Interviewer: What is the target?

Designer: A bacterial haloalkane dehalogenase, an enzyme that cleaves carbon–halogen bonds.

Interviewer: And the site?

Designer: A largely helical, hydrophobic patch with arginines along its edges. All structures and binding effects here are computed predictions, with no measurements behind them.

Interviewer: The target sequence is: MNRNLLAEEYPFESHSLDLDGVRYHYVDEGSGEPLLLVHGNPTWSFAWRHLIRDLSRDYRVIAVDHVGCGLSDKPADYPYLLRQHVSNLKQLVETLDLKGISLFGHDWGGCIGMGMAGEMPDRIRRIVLMNTAAFRSQRIPLRIAVCRIPVLGALGVRGLNLFSRAALTMAVSHRDRMTPAVRAGYLAPYDTWAHRIAVHRFVQDIPLSPGHPSYDTLVGIESRLERLQERPMLLIWGERDWCFTTEFLAEWQQRFPDAEVMRIPEAGHYVFEDAREQMLPRIRQFLET

The starting design, a 90-residue minibinder, is: MEELEKLSKEELFELFVLFIEKEAKKAPEIGMRTEESDDGDLIVYFTLRSTGEEKKIFNFNRDGVLKFVLLEIEKEFDSLEDFIEYAESR

Co-folded model of the target and the binder:
Amino acid sequence: MNRNLLAEEYPFESHSLDLDGVRYHYVDEGSGEPLLLVHGNPTWSFAWRHLIRDLSRDYRVIAVDHVGCGLSDKPADYPYLLRQHVSNLKQLVETLDLKGISLFGHDWGGCIGMGMAGEMPDRIRRIVLMNTAAFRSQRIPLRIAVCRIPVLGALGVRGLNLFSRAALTMAVSHRDRMTPAVRAGYLAPYDTWAHRIAVHRFVQDIPLSPGHPSYDTLVGIESRLERLQERPMLLIWGERDWCFTTEFLAEWQQRFPDAEVMRIPEAGHYVFEDAREQMLPRIRQFLET
Amino acid sequence: MEELEKLSKEELFELFVLFIEKEAKKAPEIGMRTEESDDGDLIVYFTLRSTGEEKKIFNFNRDGVLKFVLLEIEKEFDSLEDFIEYAESR
């Protein structure tokens, strides 16, 4: 990936952990109470750039790149399973000895983040979730389901980069914000067949049946959500999202009836692009409670 | 495969449909059907069995041009042979 193309949009110092020979990249900006930002598919810590810049003025903002994503290594011989992503995040939290964490999760990052949180509830202070799930669901759009097919999906997702490219239009309402520089930032780590392995593997790892290798992991994550019942929670939802629809928001509200909710009717899946001006003051208000 | 190079366009197309059908079966939530359009194009649809949702995945026209559609993005190949060559390079 060419970091010179990113300098203006992503001016953050790189940090990494060595996870058994695999580099696990993260950003660690500012000081104070730790905020842990966990991205989904097909993004990377770049998605958090506005939150990192703003919140690092008053907080310690840590944003990870999952293995296979962003500035992390992208090994061909790697599990790319939910349990491994959760384990990696737990190792980061343990290594940095993070306590009093305000966890931010989006898309797959909500599931991975809550998976970590349910196993380490004493380290968690607050939870902010955006267009995500950490529980079982049969709700999957056909256009996503097709990408799960091994060879045909790989040809589209890894060969033609269709998943990352499609997100730049289908995941946002304010397409004017997808300038050439921003589009280049989202696509930069996903520039070859080899570097798109995780983008495809994330879609394949959606567990729709008990036989799936990540199904039991998801059941475990789901079962441990109750350990987080007393943590303050903010749910931020782009209501134009066709993947994580408002039925998913309703499920979160059933499980966490005291959660604060911010509905954004005009935002899509990438709420951090569509609604950053609304989100940042709301997040700051929430973090002060 | 050298045997594929010796096939007529019709035979190659039939093998293509069989391959796509075999691929679709690897995702039990996905059904498949084909249709000939009024213009004589062969269209391959995938369906989501739980809801009946349907989307065009391939269009193969009379001139031999193949369109592959995923996530609302279309990639055009000048021929089925070009698509197979692309797939084999992976």
């Amino acid at each position: 990936m060419n970091r010179n193309l990113l300098a203006e949009e992503y001016p953050f110092e790189s940090h990494s952990l060595d996870l058994d020979g695999v580099r696990y990249h993260y950003v660690d900006e500012g000081s104070g109470e730790p905020l842990l930002l966990v991205h989904g598919n097909p993004t990377w810590s770049f998605a958090w750039r506005h939150l990192i810049r703003d919140l690092s003025r008053d907080y310690r903002v840590i944003a990870v790149d999952h293995v296979g994503c962003g500035l992390s290594d992208k090994p061909a011989d790697y599990p790319y399973l939910l349990r491994q992503h959760v384990s990696n995040l737990k190792q980061l939290v343990e290594t940095l000895d993070l306590k009093g964490i305000s966890l931010f999760g989006h898309d797959w990052g909500g599931c991975i983040g809550m998976g970590m949180a349910g196993e380490m509830p004493d380290r968690i202070r607050r939870i902010v979730l955006m267009n995500t799930a950490a529980f079982r669901s049969q709700r999957i759009p056909l256009r996503i389901a097709v990408c799960r097919i091994p060879v045909l999906g790989a040809l589209g997702v890894r060969g033609l980069n269709l998943f990352s490219r499609a997100a730049l239009t289908m995941a946002v309402s304010h397409r004017d914000r997808m300038t050439p520089a921003v589009r280049a930032g989202y696509l930069a780590p996903y520039d070859t067949w080899a570097h798109r392995i995780a983008v495809h593997r994330f879609v394949q790892d959606i567990p729709l049946s008990p036989g799936h290798p990540s199904y039991d992991t998801l059941v475990g994550i789901e079962s441990r959500l109750e350990r987080l019942q007393e943590r303050p929670m903010l749910l931020i939802w782009g209501e134009r999202d066709w993947c994580f629809t408002t039925e998913f928001l309703a499920e979160w509200q059933q499980r966490f009836p005291d959660a604060e909710v911010m509905r954004i009717p005009e935002a899509g899946h990438y709420v951090f692009e569509d609604a950053r001006e609304q989100m940042l003051p709301r997040i700051r208000q929430f973090l002060e409670t | 495969m050298e045997e594929l190079e010796k096939l007529s366009k019709e035979e190659l197309f039939e093998l293509f449909v069989l391959f796509i059908e075999k691929e679709a079966k690897k995702a039990p939530e996905i059904g498949m059907r084909t249709e000939e359009s009024d213009d004589g194009d062969l269209i391959v649809y995938f369906t989501l069995r739980s809801t009946g949702e349907e989307k065009k995945i391939f269009n193969f026209n009379r001139d031999g041009v193949l369109k592959f559609v995923l996530l609302e993005i279309e990639k055009e190949f000048d021929s089925l042979e070009d698509f197979i060559e692309y797939a084999e390079s992976r």

Take E23N first. The binder's helical Glu23 rests against target Ile149 and Val151 and hydrogen-bonds to the backbone of Val151 and Leu152. Is the variant expected to keep, gain or lose binding?

Designer: It is likely to lose binding. Asn23 touches Val151 and Leu152, but the hydrogen bonds and the Ile149 contact disappear. The shorter side chain probably cannot reach that backbone.

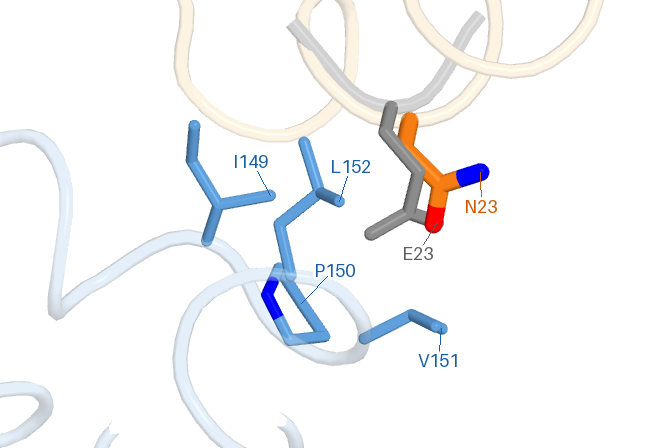
E23N beside target Ile149, Val151 and Leu152, with the old side chain gray, the new one orange and target residues blue. Dashes in these pictures mark polar contacts in a single prediction; the text follows the consensus of the predictions, so the two can differ.

Interviewer: Binder Lys55, on a strand, touches target Leu142 and sits near Arg143. Should I expect K55E to leave binding intact or change it?

Designer: Change it, for the better, by prediction. Glu55 keeps Leu142 and forms a salt bridge with Arg143. Relieving repulsion between positive charges plausibly helps. This becomes the parent sequence.

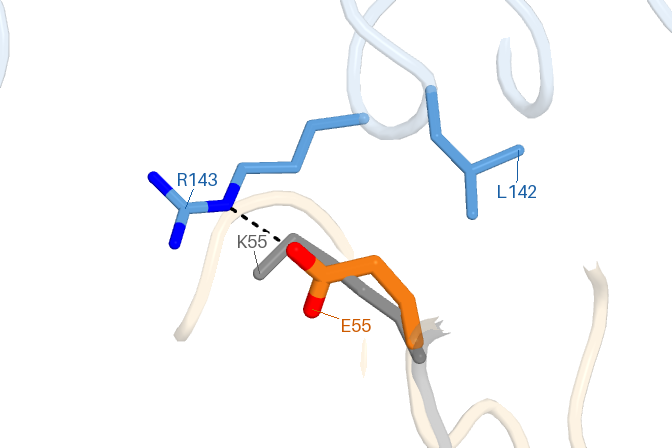
K55E with target Leu142 and Arg143.

Interviewer: In a binder loop, Glu72 forms a salt bridge with target Arg143 and touches Met170. If I order E72M, is it predicted to bind better or worse than the parent sequence?

Designer: Far worse. The binder shifts, Met72 lands on target Leu155, and binder Glu53 loses its hydrogen bond to the Leu142 backbone. A sizeable hydrophobic side chain here may favor a poorer placement.

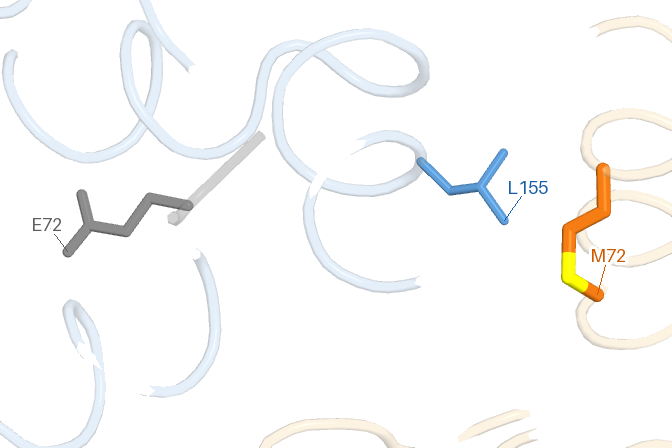
E72M near target Leu155, with the parent laid onto the variant's pose.

Interviewer: On the binder's strands, Phe46 contacts target Val146, Ile149 and Leu152; Leu48 contacts Ile140 and Leu142; and Phe68 contacts Leu152, Leu155, Gly156 and Leu160. What's F46L/L48F/F68M likely to do to binding?

Designer: Likely diminish it greatly. Phe48 adds target Ala145, but Leu46 retains only Val146 and Met68 merely grazes the surface. Losing the broad aromatic rings may leave the patch poorly covered, though no substitution can be blamed individually.

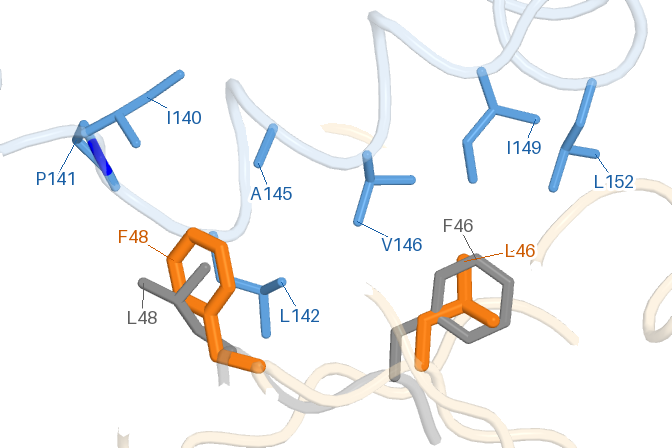
F46L/L48F among target Ile140, Leu142, Ala145, Val146, Ile149 and Leu152.

Interviewer: The binder's loop residue Ala27 just brushes target Ile149. Would A27L make the binder better?

Designer: Probably not; it looks unchanged. Leu27 reaches Arg148 and Ile149, while binder Ile30 loses Leu142. Extra contact at this edge seems to add little, so the parent sequence stays.

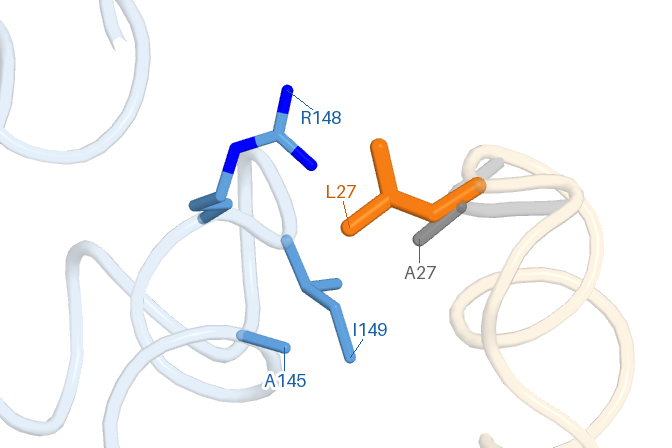
A27L with target Ala145, Arg148 and Ile149.

Interviewer: E72G removes the binder side chain that meets target Arg143 and Met170. Is the expectation to keep, gain or lose binding?

Designer: Likely to keep it. Gly72 hardly touches Arg143, so that salt bridge appears dispensable. Methionine's trouble probably comes from what it adds. We keep Glu72.

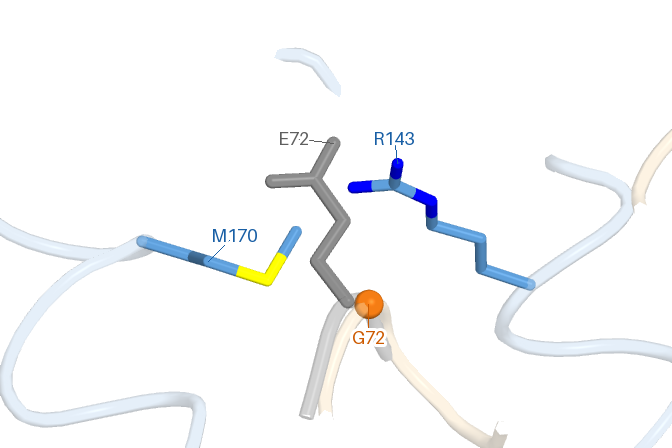
E72G with target Arg143 and Met170.

Interviewer: Should I expect E72I, replacing that same Arg143 partner, to preserve binding or change it?

Designer: Expect a large change for the worse. The pose moves again, Ile72 settles on target Val151 and Leu155, and binder Glu23 loses its hydrogen bond to Leu152. Like methionine, isoleucine seems drawn to a competing hydrophobic spot.

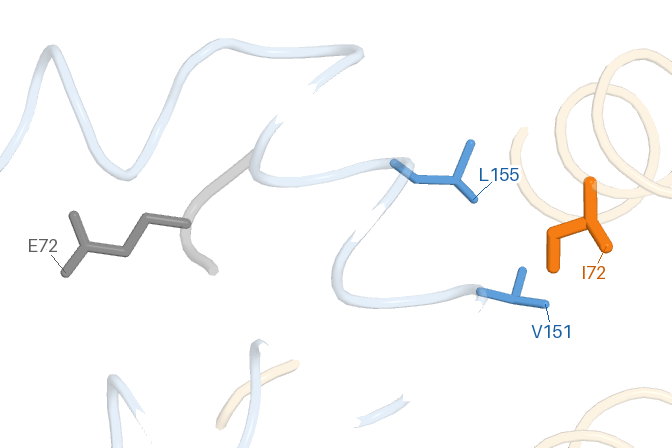
E72I near target Val151 and Leu155, with the parent laid onto the variant's pose.

Interviewer: Binder Glu55 lies against target Leu142 and pairs with Arg143. I'm considering ordering E55D. Better or worse?

Designer: Neither; predicted binding is about the same. Asp55 packs less against Arg143 but keeps the salt bridge and Leu142, suggesting that length matters little here. Glu55 stays.

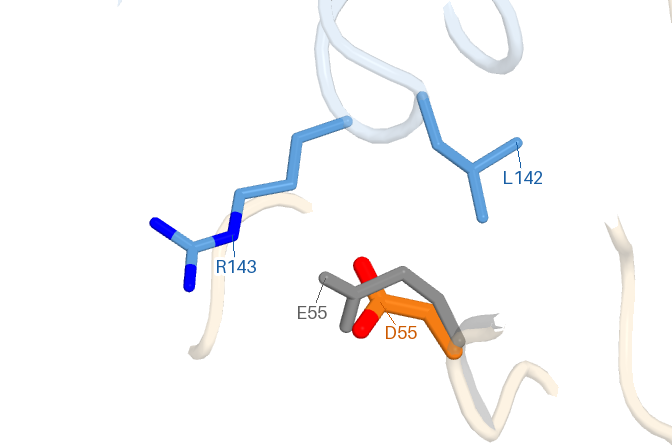
E55D with target Leu142 and Arg143.

Interviewer: The binder's helical Ala24 skims target Ile149, and its strand residue Thr47 skims Leu142. On another strand, Leu70 sits against Val146, Cys147, Gly156 and Leu162. What's A24V/T47S/L70M likely to do?

Designer: Likely enhance binding, and all three enter the parent sequence. Val24 and Ser47 remain marginal, while Met70 keeps Cys147, Gly156 and Leu162 but gives up Val146. Flexible methionine might fit more comfortably, but the contacts don't explain the gain or single out a substitution.

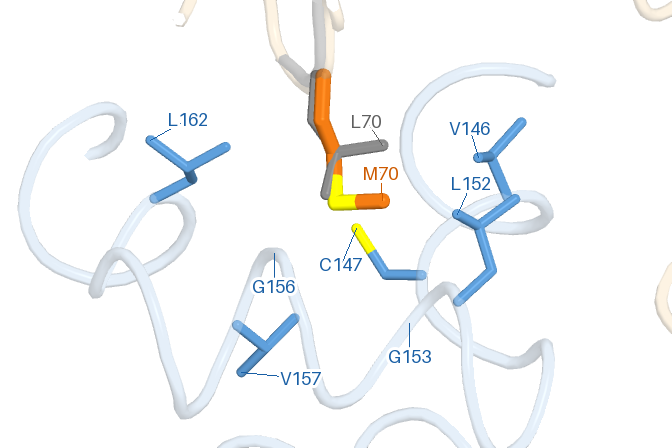
L70M among target Val146, Cys147, Gly156 and Leu162.

Interviewer: Binder Glu55 still has target Leu142 and its salt bridge to Arg143. Would E55L improve things?

Designer: Probably not; predicted binding looks unchanged, and Glu55 stays. Leu55 lies against both residues without a salt bridge. Since glutamate, aspartate and leucine all serve, the earlier gain may owe most to removing lysine's positive charge.

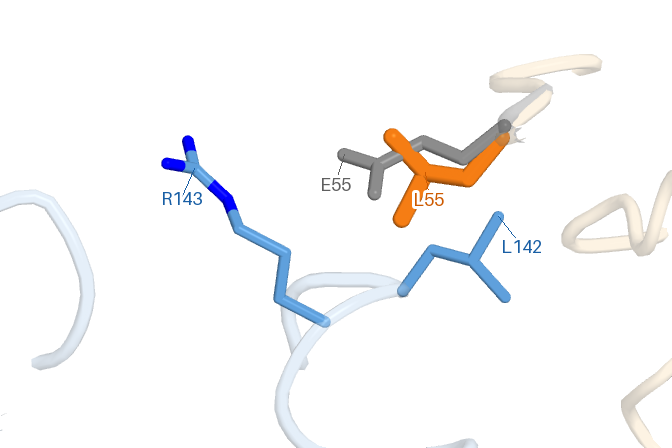
E55L with target Leu142 and Arg143.

Interviewer: On this parent sequence, Ala27 still only grazes target Ile149. Is A27L now expected to keep, gain or lose binding?

Designer: Likely to keep it. Leu27 again meets Arg148 and Ile149, while binder Ile30 loses Val146, perhaps an even trade. Ala27 remains.

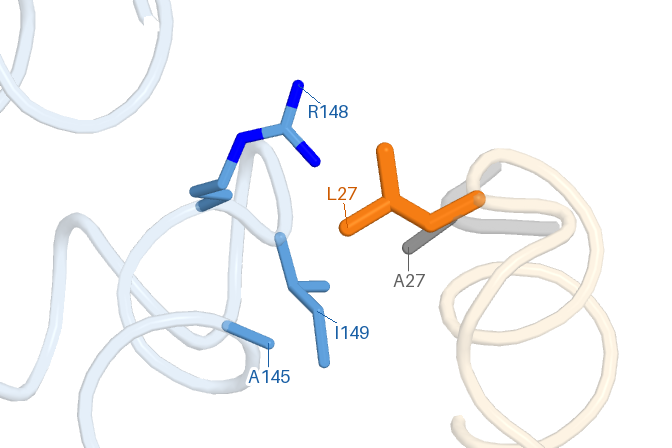
A27L beside target Ala145, Arg148 and Ile149.

Interviewer: Binder Leu48 covers target Ile140 and Leu142; Phe68 covers Leu152, Gly156 and Leu160; and Glu72 meets Arg143 and Met170. Should I expect L48D/F68S/E72Y to leave binding intact or alter it?

Designer: The prediction is far worse, with no reliable placement of the binder, so new contacts can't be described. Polar residues replace hydrophobic anchors while position 72 gains bulk. Any of these could contribute.

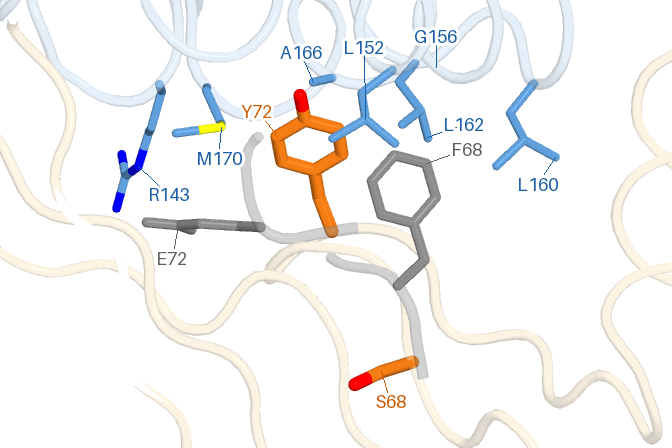
F68S/E72Y with target Arg143, Leu152, Gly156, Leu160 and Met170.

Interviewer: Binder Lys26 touches target Pro150, and Ala27 brushes Ile149. The binder's helical Tyr86 rests on Leu155 and Leu160 and hydrogen-bonds to the Leu155 backbone. Before I order K26M/A27W/Y86L, is it better or worse?

Designer: Much worse; predicted binding drops sharply. Trp27 spreads over Arg148, Ile149 and Pro150, but Met26 makes no lasting contact and Leu86 keeps only Leu155. Leucine lacks tyrosine's hydroxyl and reach, a plausible cost, though the substitutions can't be separated.

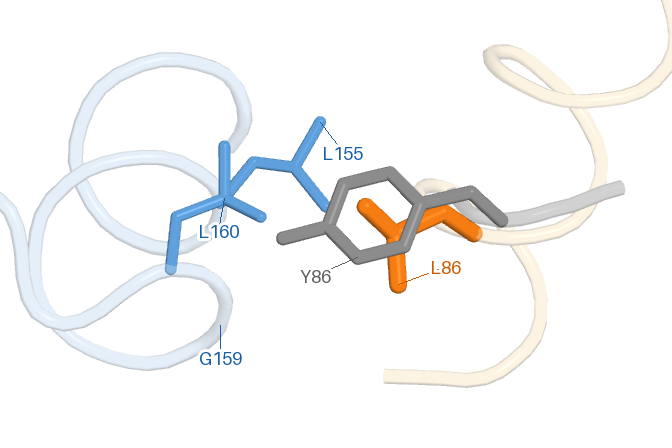
Y86L with target Leu155, Gly159 and Leu160.

Interviewer: The binder's strand residue Glu54 scarcely touches target Leu142. What's E54Q likely to do?

Designer: Likely nothing. Gln54 is just as peripheral, so its charge seems unimportant. The parent sequence stands.

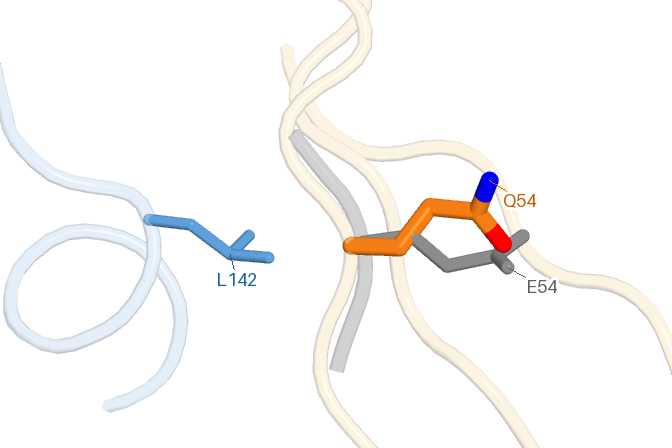
E54Q with target Leu142.

Interviewer: Binder Ile30, on a strand, contacts target Ala145, Val146 and Ile149. Would I30L make a better binder?

Designer: Probably not; it looks about the same and isn't kept. Leu30 retains Ala145 and Ile149, apparently enough hydrophobic cover, although the Val146 contact and binder Glu53's hydrogen bond are lost.

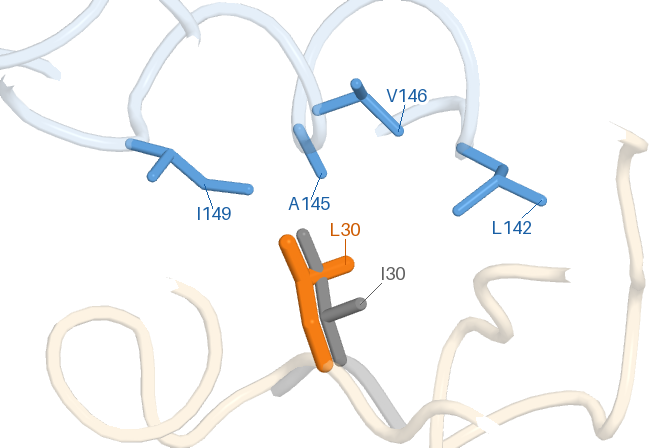
I30L with target Leu142, Ala145, Val146 and Ile149.

Interviewer: Which design is best overall?

Designer: The one carrying A24V/T47S/K55E/L70M. It is predicted to bind far better than the start, with a confidently modelled interface.

Its sequence is: MEELEKLSKEELFELFVLFIEKEVKKAPEIGMRTEESDDGDLIVYFSLRSTGEEEKIFNFNRDGVLKFVMLEIEKEFDSLEDFIEYAESR

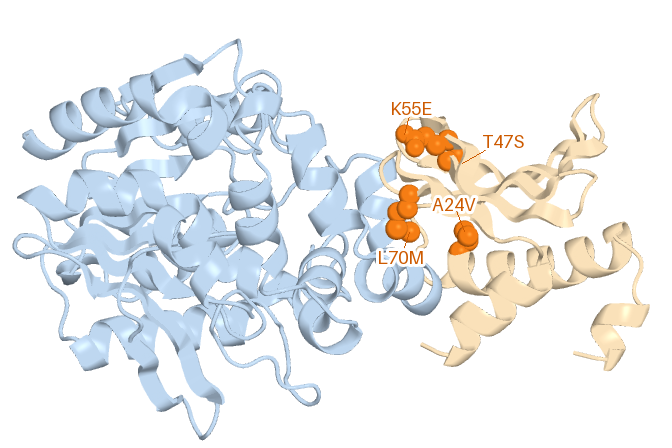
The final complex, target pale blue and binder pale orange, with side chains that differ from the start as orange spheres.

Interviewer: So what does this target want from a binder?

Designer: The predictions favor broad hydrophobic cover from target Leu142 to Ala166. The binder supplies it through aromatic Phe46, Phe58 and Phe68, alongside Ile30, Leu48, Met70, Leu71 and Ile73. They also favor side chains that reach the target's backbone: Glu23 at Val151 and Leu152 and, less certainly, Tyr86 at Leu155.

Near target Arg143, binder position 55 can be acidic or leucine, but avoid lysine. Position 72 accepts glutamate or glycine, whereas methionine and isoleucine displace the modelled binder. Be wary of shrinking the hydrophobic anchors or making them polar, though that evidence comes from combined substitutions, and expect little from added contact at position 27.